The target is a bacterial GIY-YIG domain-containing protein.

Target sequence: MDLWHVYILKCCDGTLYTGIAKDVVARVKKHNSGQGAKYTRGRLPVELLYTESVGPHGDALRREMEIKRMSAGKKRKLVYSG

Starting nanobody, numbered sequentially along the chain: EVQLQESGGGLVQAGGSLRLSCAASGRTFSIYDVGWFRQAPGKEREFVAEIISSGGSTYYADSVKGRFTISRDNAKNTVYLQMNSLKPEDTAVYYCAAKNPSEVNKTYWGQGTQVTVSS

Folding the sequences together gives this model.
């Protein structure tokens, strides 16, 4: 069973980006090389602030959506929970 | 490893002001993102304000915007929370927290300082 993670990045402008990956380190490198999402390409460099192991891909997608719907304050509370 | 100590809490009348301090020791504070959080009895800890190490950007919870100001004095290794126009709903234990981006999932917390706003 593949282990998927949810992660949160701090962009250069201080905004937060949420994503999922099996290999978070590799995904962050892809972001910083300019080969990631459109949002992060305009806001490099990005820094990894938070990771959370989830498990199956479907569960990680659901967790990602849950985090994306959080208020800015709730998301920052989550980042500081680690 | 950084150690944090909050101070400046107390009893204040509604409409009044307090300034909280978060002093750091053990490590240079300037590289940390620093946040203030609060927890009222029977409620979950909630985000109040944050100041980012790079560029000094600040973020506030909607409930405190325009009333609270977070600031940083790197020479004193201290972060401040200026709280104006205080309301009874601001009553809580206030905690500072520091996060070094190079330490994923690692947060340093202070012990908290009580703020009580009387009507």
């Amino acid at each position: 069973m593949d282990l998927w993670h949810v992660y949160i990045l701090k962009c250069c402008d201080g905004t937060l980006y949420t994503g999922i990956a099996k290999d978070v380190v590799a995904r962050v490198k892809k972001h910083n090389s300019g080969q990631g999402a459109k949002y992060t390409r305009g806001r490099l460099p990005v820094e990894l602030l938070y990771t959370e192991s989830v498990g199956p891909h479907g569960d990680a997608l659901r967790r990602e959506m849950e985090i994306k719907r959080m208020s800015a304050g709730k998301k920052r509370k989550l980042v500081y929970s680690g | 490893e950084v150690q944090l100590q909050e101070s400046g809490g107390g009893l204040v009348q509604a409409g009044g002001s307090l300034r909280l301090s978060c002093a750091a020791s053990g490590r240079t504070f300037s590289i940390y993102d620093v946040g203030w959080f609060r927890q009222a009895p029977g409620k979950e800890r909630e985000f109040v304000a944050e100041i980012i190490s790079s560029g000094g950007s600040t973020y506030y919870a909607d409930s405190v915007k325009g009333r609270f100001t977070i600031s940083r004095d790197n020479a004193k290794n201290t972060v401040y929370l200026q709280m104006n126009s205080l309301k009874p709903e601001d009553t809580a234990v206030y905690y500072c927290a520091a996060k070094n981006p190079s330490e994923v999932n690692k947060t340093y917390w202070g012990q908290g300082t009580q703020v009580t706003v009387s009507s």

All structures and outcomes here are computed predictions, not measurements.

## Candidate 1

Mutating the binder's aspartate 33 to methionine, valine 104 to isoleucine and asparagine 105 to histidine is expected to make little difference. In CDR1, Met33 trades a salt bridge with target Lys10 for contact with Leu49 and Tyr80. In CDR3, Ile104 shifts from target Tyr50 toward Leu49, and His105 loses hydrogen bonds to Leu49 and Thr51. Gains and losses may cancel; the starting design remains the running best.

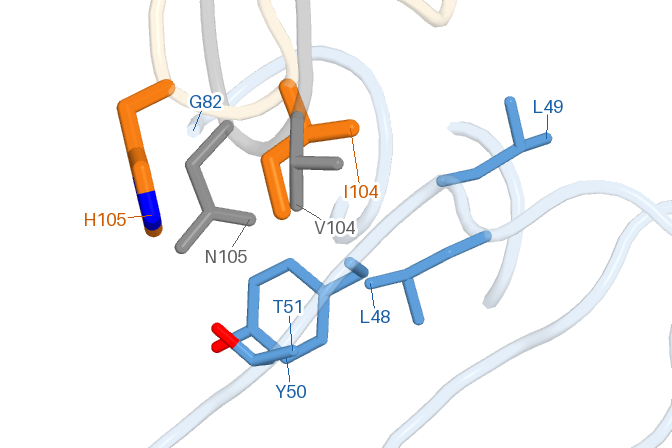
Valine 104 to isoleucine and asparagine 105 to histidine near target Leu49, Tyr50 and Thr51, with old side chains gray, new ones orange and target residues blue. Throughout, dashed lines are the polar contacts of just the one model drawn; a bond that most other predictions lack is treated as absent in the text.

## Candidate 2

Tyrosine 59 to asparagine, alanine 98 to tyrosine and proline 101 to arginine are together predicted to destabilize the complex. Arg101 gains a salt bridge with target Glu47 but leaves Leu49, and Tyr98 finds no lasting partner. In CDR2, the shorter Asn59 loses hydrogen bonds to the target backbone at Asp13 and Gly14, a plausible cost.

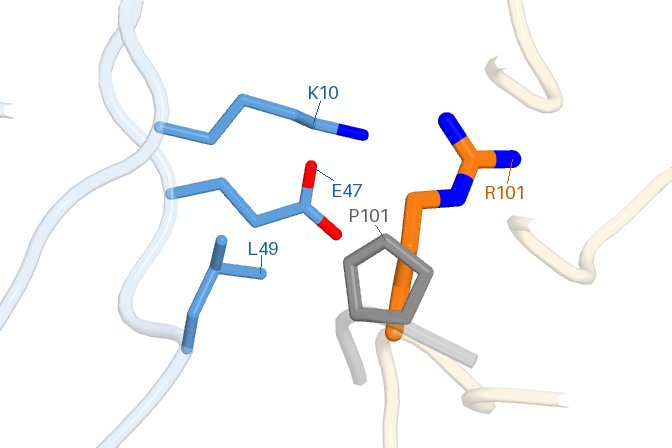
Proline 101 to arginine beside target Glu47 and Leu49.

## Candidate 3

Changing aspartate 33 to tryptophan and lysine 99 to serine is expected to hurt badly. No reliable binding arrangement emerges. Tryptophan cannot keep the salt bridge to target Lys10, and serine is probably too small to cover target Leu49, Val79 and Tyr80 as CDR3's Lys99 does.

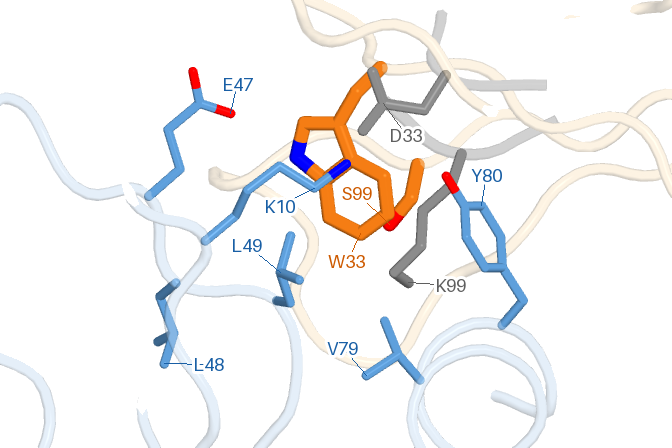
Aspartate 33 to tryptophan and lysine 99 to serine near target Lys10, Leu49 and Tyr80.

## Candidate 4

With valine 34 to glutamate and isoleucine 52 to tyrosine, predicted stability is essentially unchanged. Residue 34 only grazes target Tyr80 either way. Tyr52 in CDR2 stays against target Lys10 and adds hydrogen bonds to Arg76 and the Gly14 backbone, yet these bring no net benefit.

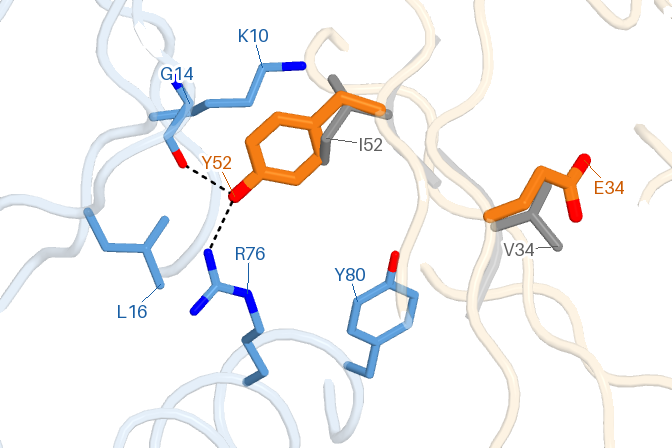
Isoleucine 52 to tyrosine and valine 34 to glutamate near target Lys10, Gly14, Arg76 and Tyr80.

## Candidate 5

Alanine 98 to phenylalanine and lysine 106 to phenylalanine are predicted to destabilize the complex severely, leaving its geometry uncertain. Neither original residue engages the target much, so lost contacts do not explain this. The bulky rings may disturb the shape of CDR3.

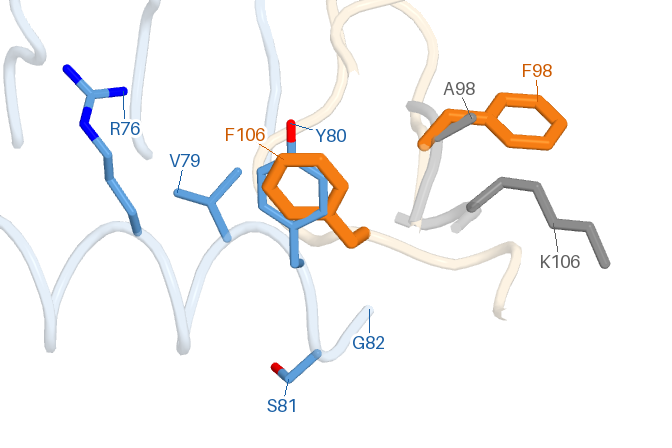
Lysine 106 to phenylalanine and alanine 98 to phenylalanine, overlaid on the earlier design's pose near target Val79 and Tyr80.

## Candidate 6

This candidate combines glycine 35 to phenylalanine, glutamate 50 to aspartate and valine 104 to serine, and is expected to hurt greatly. The binder cannot be placed with confidence. Glu50 in CDR2 normally forms a salt bridge with target Arg76 and a hydrogen bond with Tyr80, and aspartate may fall short of them. Phe35 could also crowd Tyr80, while Ser104 offers less nonpolar surface to target Leu48 and Tyr50.

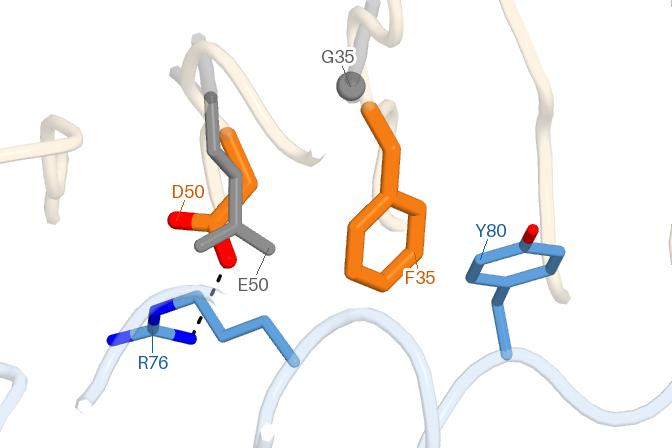
Glutamate 50 to aspartate and glycine 35 to phenylalanine beside target Arg76 and Tyr80.

## Candidate 7

For lysine 99 to glycine with asparagine 105 to glycine, the prediction is a strongly destabilized complex, with no dependable docking. The mutations remove side chains that meet target Leu49, Tyr50, Thr51, Val79 and Tyr80. Glycine's flexibility may also loosen CDR3.

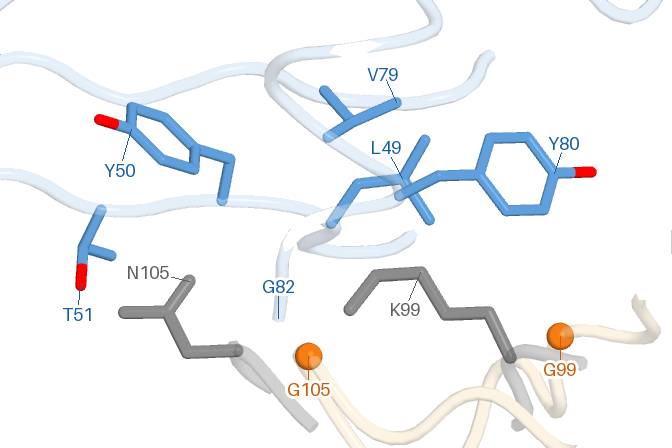
Asparagine 105 to glycine and lysine 99 to glycine near target Leu49, Thr51 and Tyr80.

## Candidate 8

Isoleucine 52 to tyrosine, alanine 97 to valine and asparagine 105 to histidine are jointly expected to hurt. Tyr52 repeats its earlier hydrogen bonds. His105 keeps hold of target Thr51 but loses Tyr50 and the backbone pairing with Leu49. Both mutations appeared in neutral candidates, so Val97 may fit less well against target Tyr80, though it is not tested alone.

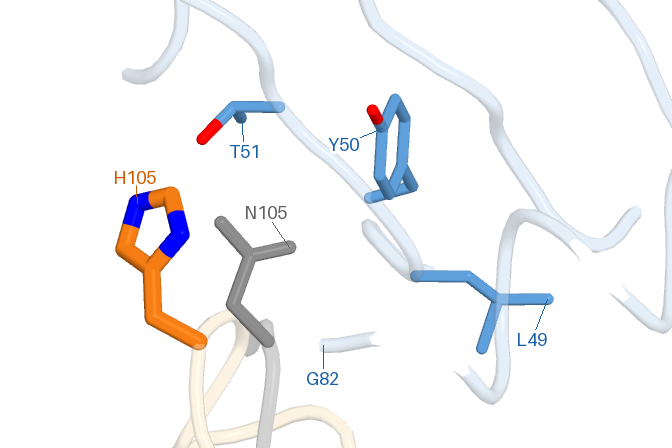
Asparagine 105 to histidine beside target Leu49, Tyr50 and Thr51.

## Candidate 9

Mutating glutamate 50 to isoleucine and asparagine 105 to serine is predicted to destabilize the complex sharply. The binder's placement becomes unreliable. Isoleucine can neither balance the charge of target Arg76 nor accept a hydrogen bond from Tyr80, and serine may be too short to reach Thr51.

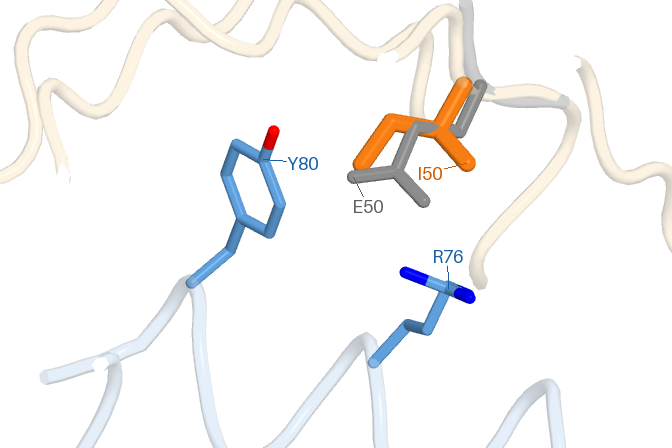
Glutamate 50 to isoleucine beside target Arg76 and Tyr80.

## Candidate 10

Serine 53 to alanine, glycine 55 to aspartate and lysine 99 to arginine are expected to hurt. Ala53 and Asp55 make no lasting target contact. Arg99 gains hydrogen bonds to the target backbone at Leu49 and Val79, but binder Pro101 loses Glu47 and Leu49, and Asn105 loses its backbone pairing with Leu49. The large side chain may displace its CDR3 neighbors.

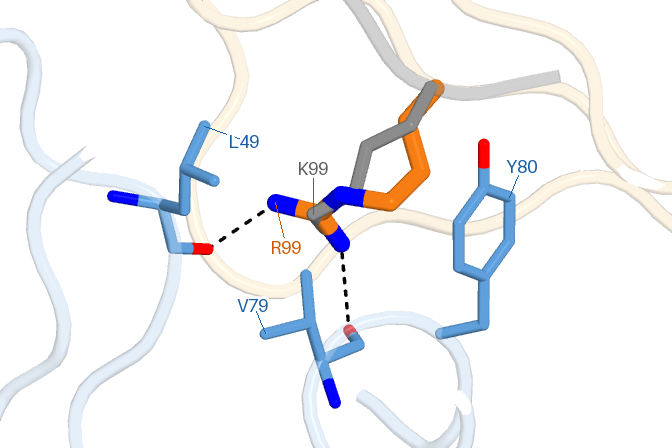
Lysine 99 to arginine among target Leu49, Val79 and Tyr80.

## Candidate 11

Together, serine 57 to arginine, lysine 99 to valine and serine 102 to arginine are predicted to stabilize the complex. Arg57 in CDR2 reaches target Asp13 and hydrogen-bonds to its backbone, where serine had no steady partner; Arg102 stays unengaged. Val99 touches less than lysine did but retains target Tyr80, which gains a hydrogen bond to the backbone of binder Gly35. A compact, uncharged residue may suit this hydrophobic patch. This becomes the running best.

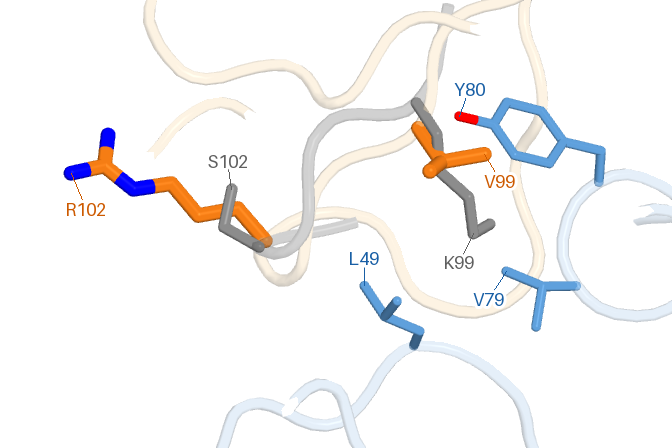
Lysine 99 to valine and serine 102 to arginine, with target Leu49, Val79 and Tyr80.

## Candidate 12

Adding serine 53 to alanine and serine 54 to arginine is expected to help. Ser54 in CDR2 only brushes target Cys12, whereas Arg54 lies along Cys12 and Pro45 and forms a salt bridge with Glu47. Since Ala53 stays clear of the target, arginine is the likelier contributor. Both mutations join the running best.

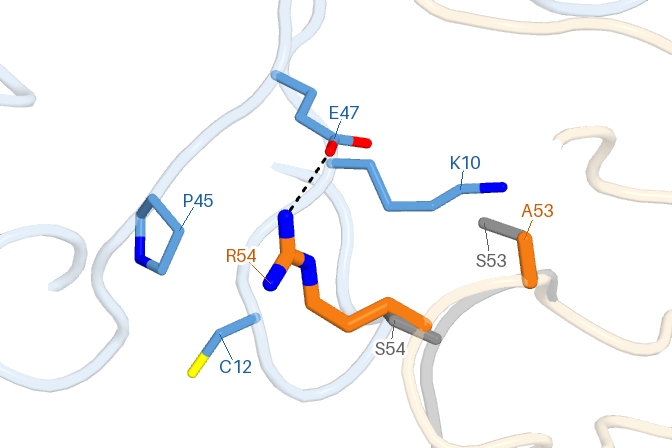
Serine 54 to arginine and serine 53 to alanine near target Cys12, Pro45 and Glu47.

## Candidate 13

Isoleucine 52 to tyrosine, proline 101 to valine and threonine 107 to methionine are expected to hurt considerably. Tyr52 now hydrogen-bonds to the backbone of target Cys11, but Val101 loses Glu47, and binder Asn105 loses a hydrogen bond to Thr51. Met107 lacks the hydroxyl of Thr107 and gives up hydrogen bonds to the target backbone at Tyr80 and Gly82. These CDR3 losses probably outweigh the gains elsewhere.

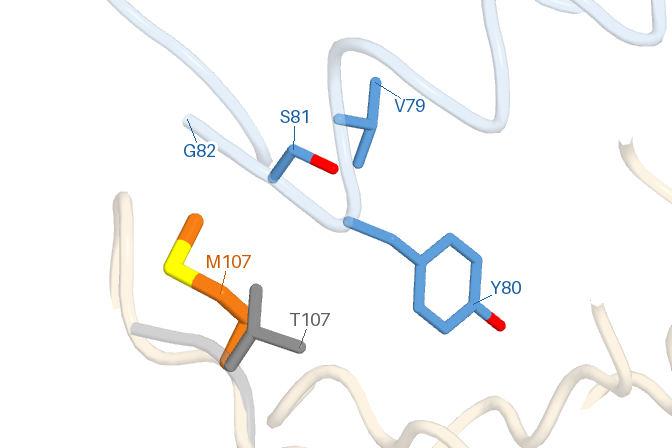
Threonine 107 to methionine near target Tyr80, Ser81 and Gly82.

## Candidate 14

The pairing of arginine 57 to isoleucine and valine 99 to phenylalanine is predicted to destabilize the complex greatly. No trustworthy arrangement results. Isoleucine removes the positive charge beside target Asp13, and phenylalanine may be too large for the space by target Leu49 and Tyr80.

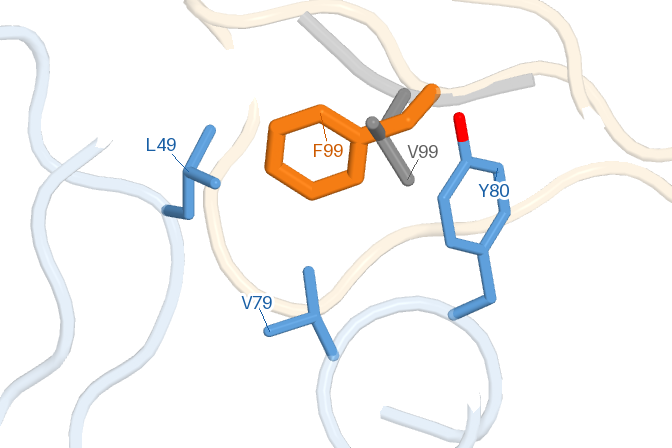
Valine 99 to phenylalanine among target Leu49, Val79 and Tyr80.

## Candidate 15

Aspartate 33 to tyrosine, glycine 55 to asparagine and asparagine 100 to threonine are predicted to stabilize the complex. Tyr33 gives up the salt bridge with target Lys10 but rests against Lys10 and Leu49, hydrogen-bonds to Glu47 and, through its backbone, to Tyr80. Its ring and hydroxyl appear to suit this mixed surface. Asn55 and Thr100 make little or no contact, and binder Arg54 leaves Cys12. This is the new running best.

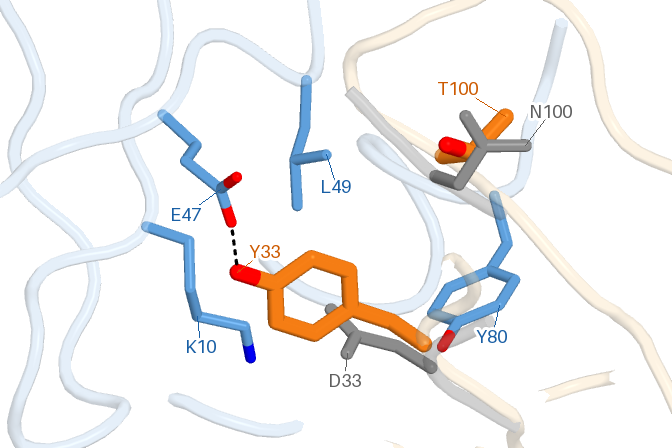
Aspartate 33 to tyrosine and asparagine 100 to threonine near target Lys10, Glu47, Leu49 and Tyr80.

## Candidate 16

Alanine 53 to glycine, valine 99 to glycine and asparagine 105 to glycine are expected to hurt severely, and the docking becomes uncertain. As in candidate 7, CDR3 is stripped of side chains facing target Leu49, Tyr50, Thr51 and Tyr80, and probably grows more flexible.

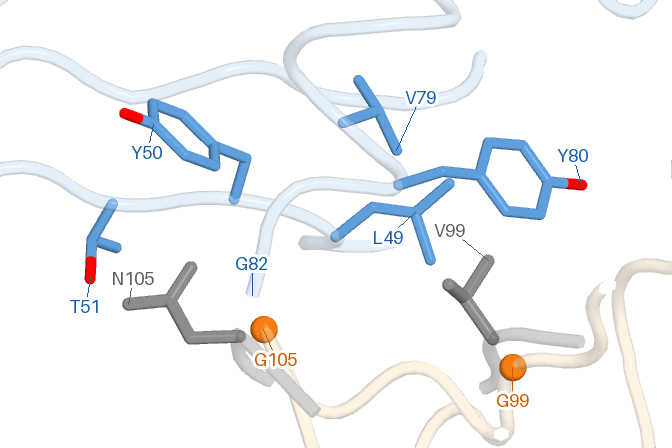
Asparagine 105 to glycine and valine 99 to glycine, overlaid on the earlier design's pose near target Leu49, Thr51 and Tyr80.

## Candidate 17

Tyrosine 33 to aspartate, valine 99 to isoleucine and asparagine 105 to glycine are predicted to destabilize the complex. Asp33 regains the salt bridge with target Lys10 but loses Leu49 and sits near the like-charged Glu47. Ile99 keeps valine's contacts, while Gly105 loses target Tyr50 and Thr51. The binder still docks here, suggesting that Gly105 alone does not explain candidates 7 and 16.

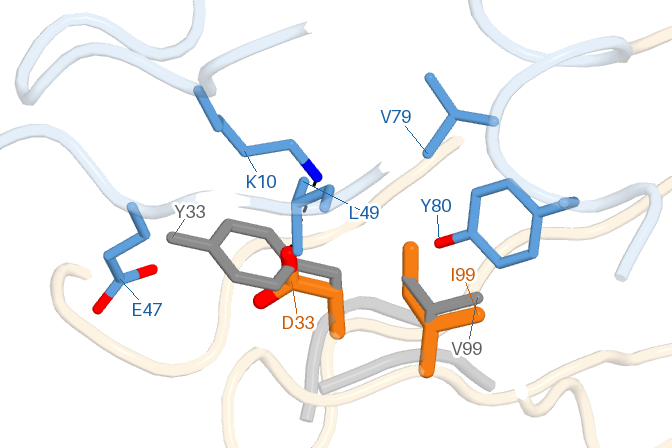
Tyrosine 33 to aspartate and valine 99 to isoleucine near target Lys10, Glu47, Leu49 and Tyr80.

## What the target wants

The overall best is candidate 15, which also carries the mutations of candidates 11 and 12. It is predicted to form a far more stable complex than the starting design, with a confidently modelled interface.

Final sequence: EVQLQESGGGLVQAGGSLRLSCAASGRTFSIYYVGWFRQAPGKEREFVAEIIARNGRTYYADSVKGRFTISRDNAKNTVYLQMNSLKPEDTAVYYCAAVTPREVNKTYWGQGTQVTVSS

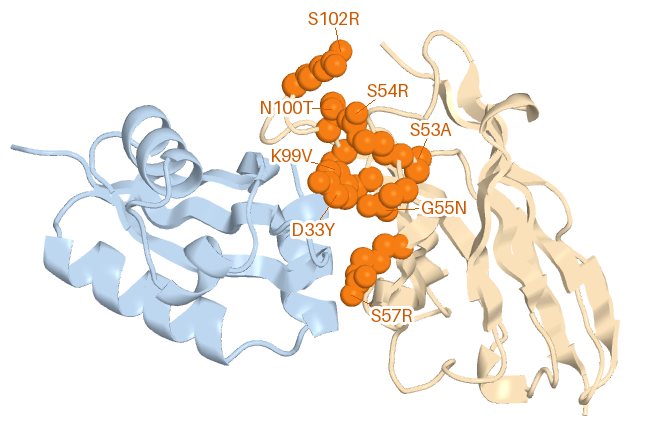
The final complex, with the target pale blue, the binder pale orange and side chains that differ from the start as orange spheres.

The predictions favor surrounding target Tyr80 with the binder's framework aromatics Phe37 and Trp109, compact Ala97 and Val99, and the hydrogen-bonding Glu50 and Thr107. Target Lys10, Arg76 and Lys77 suit acidic partners, here binder Glu50 and Glu44, while binder Phe47 and Tyr59 flank Arg76.

Along the target strand from Glu47 to Thr51, the favored binder residues are Tyr33, nonpolar Pro101 and Val104, and polar Asn105. Arginines at binder positions 54 and 57 accompany improvements near target Glu47 and Asp13, though only Arg57 is among the final design's main contacts.

The predictions discourage shortening or neutralizing binder Glu50, placing very small or bulky residues at 99, adding rings at 98, and giving up the hydrogen bonds of 59, 105 and 107. Because every candidate combines mutations, these preferences for individual positions remain inferences.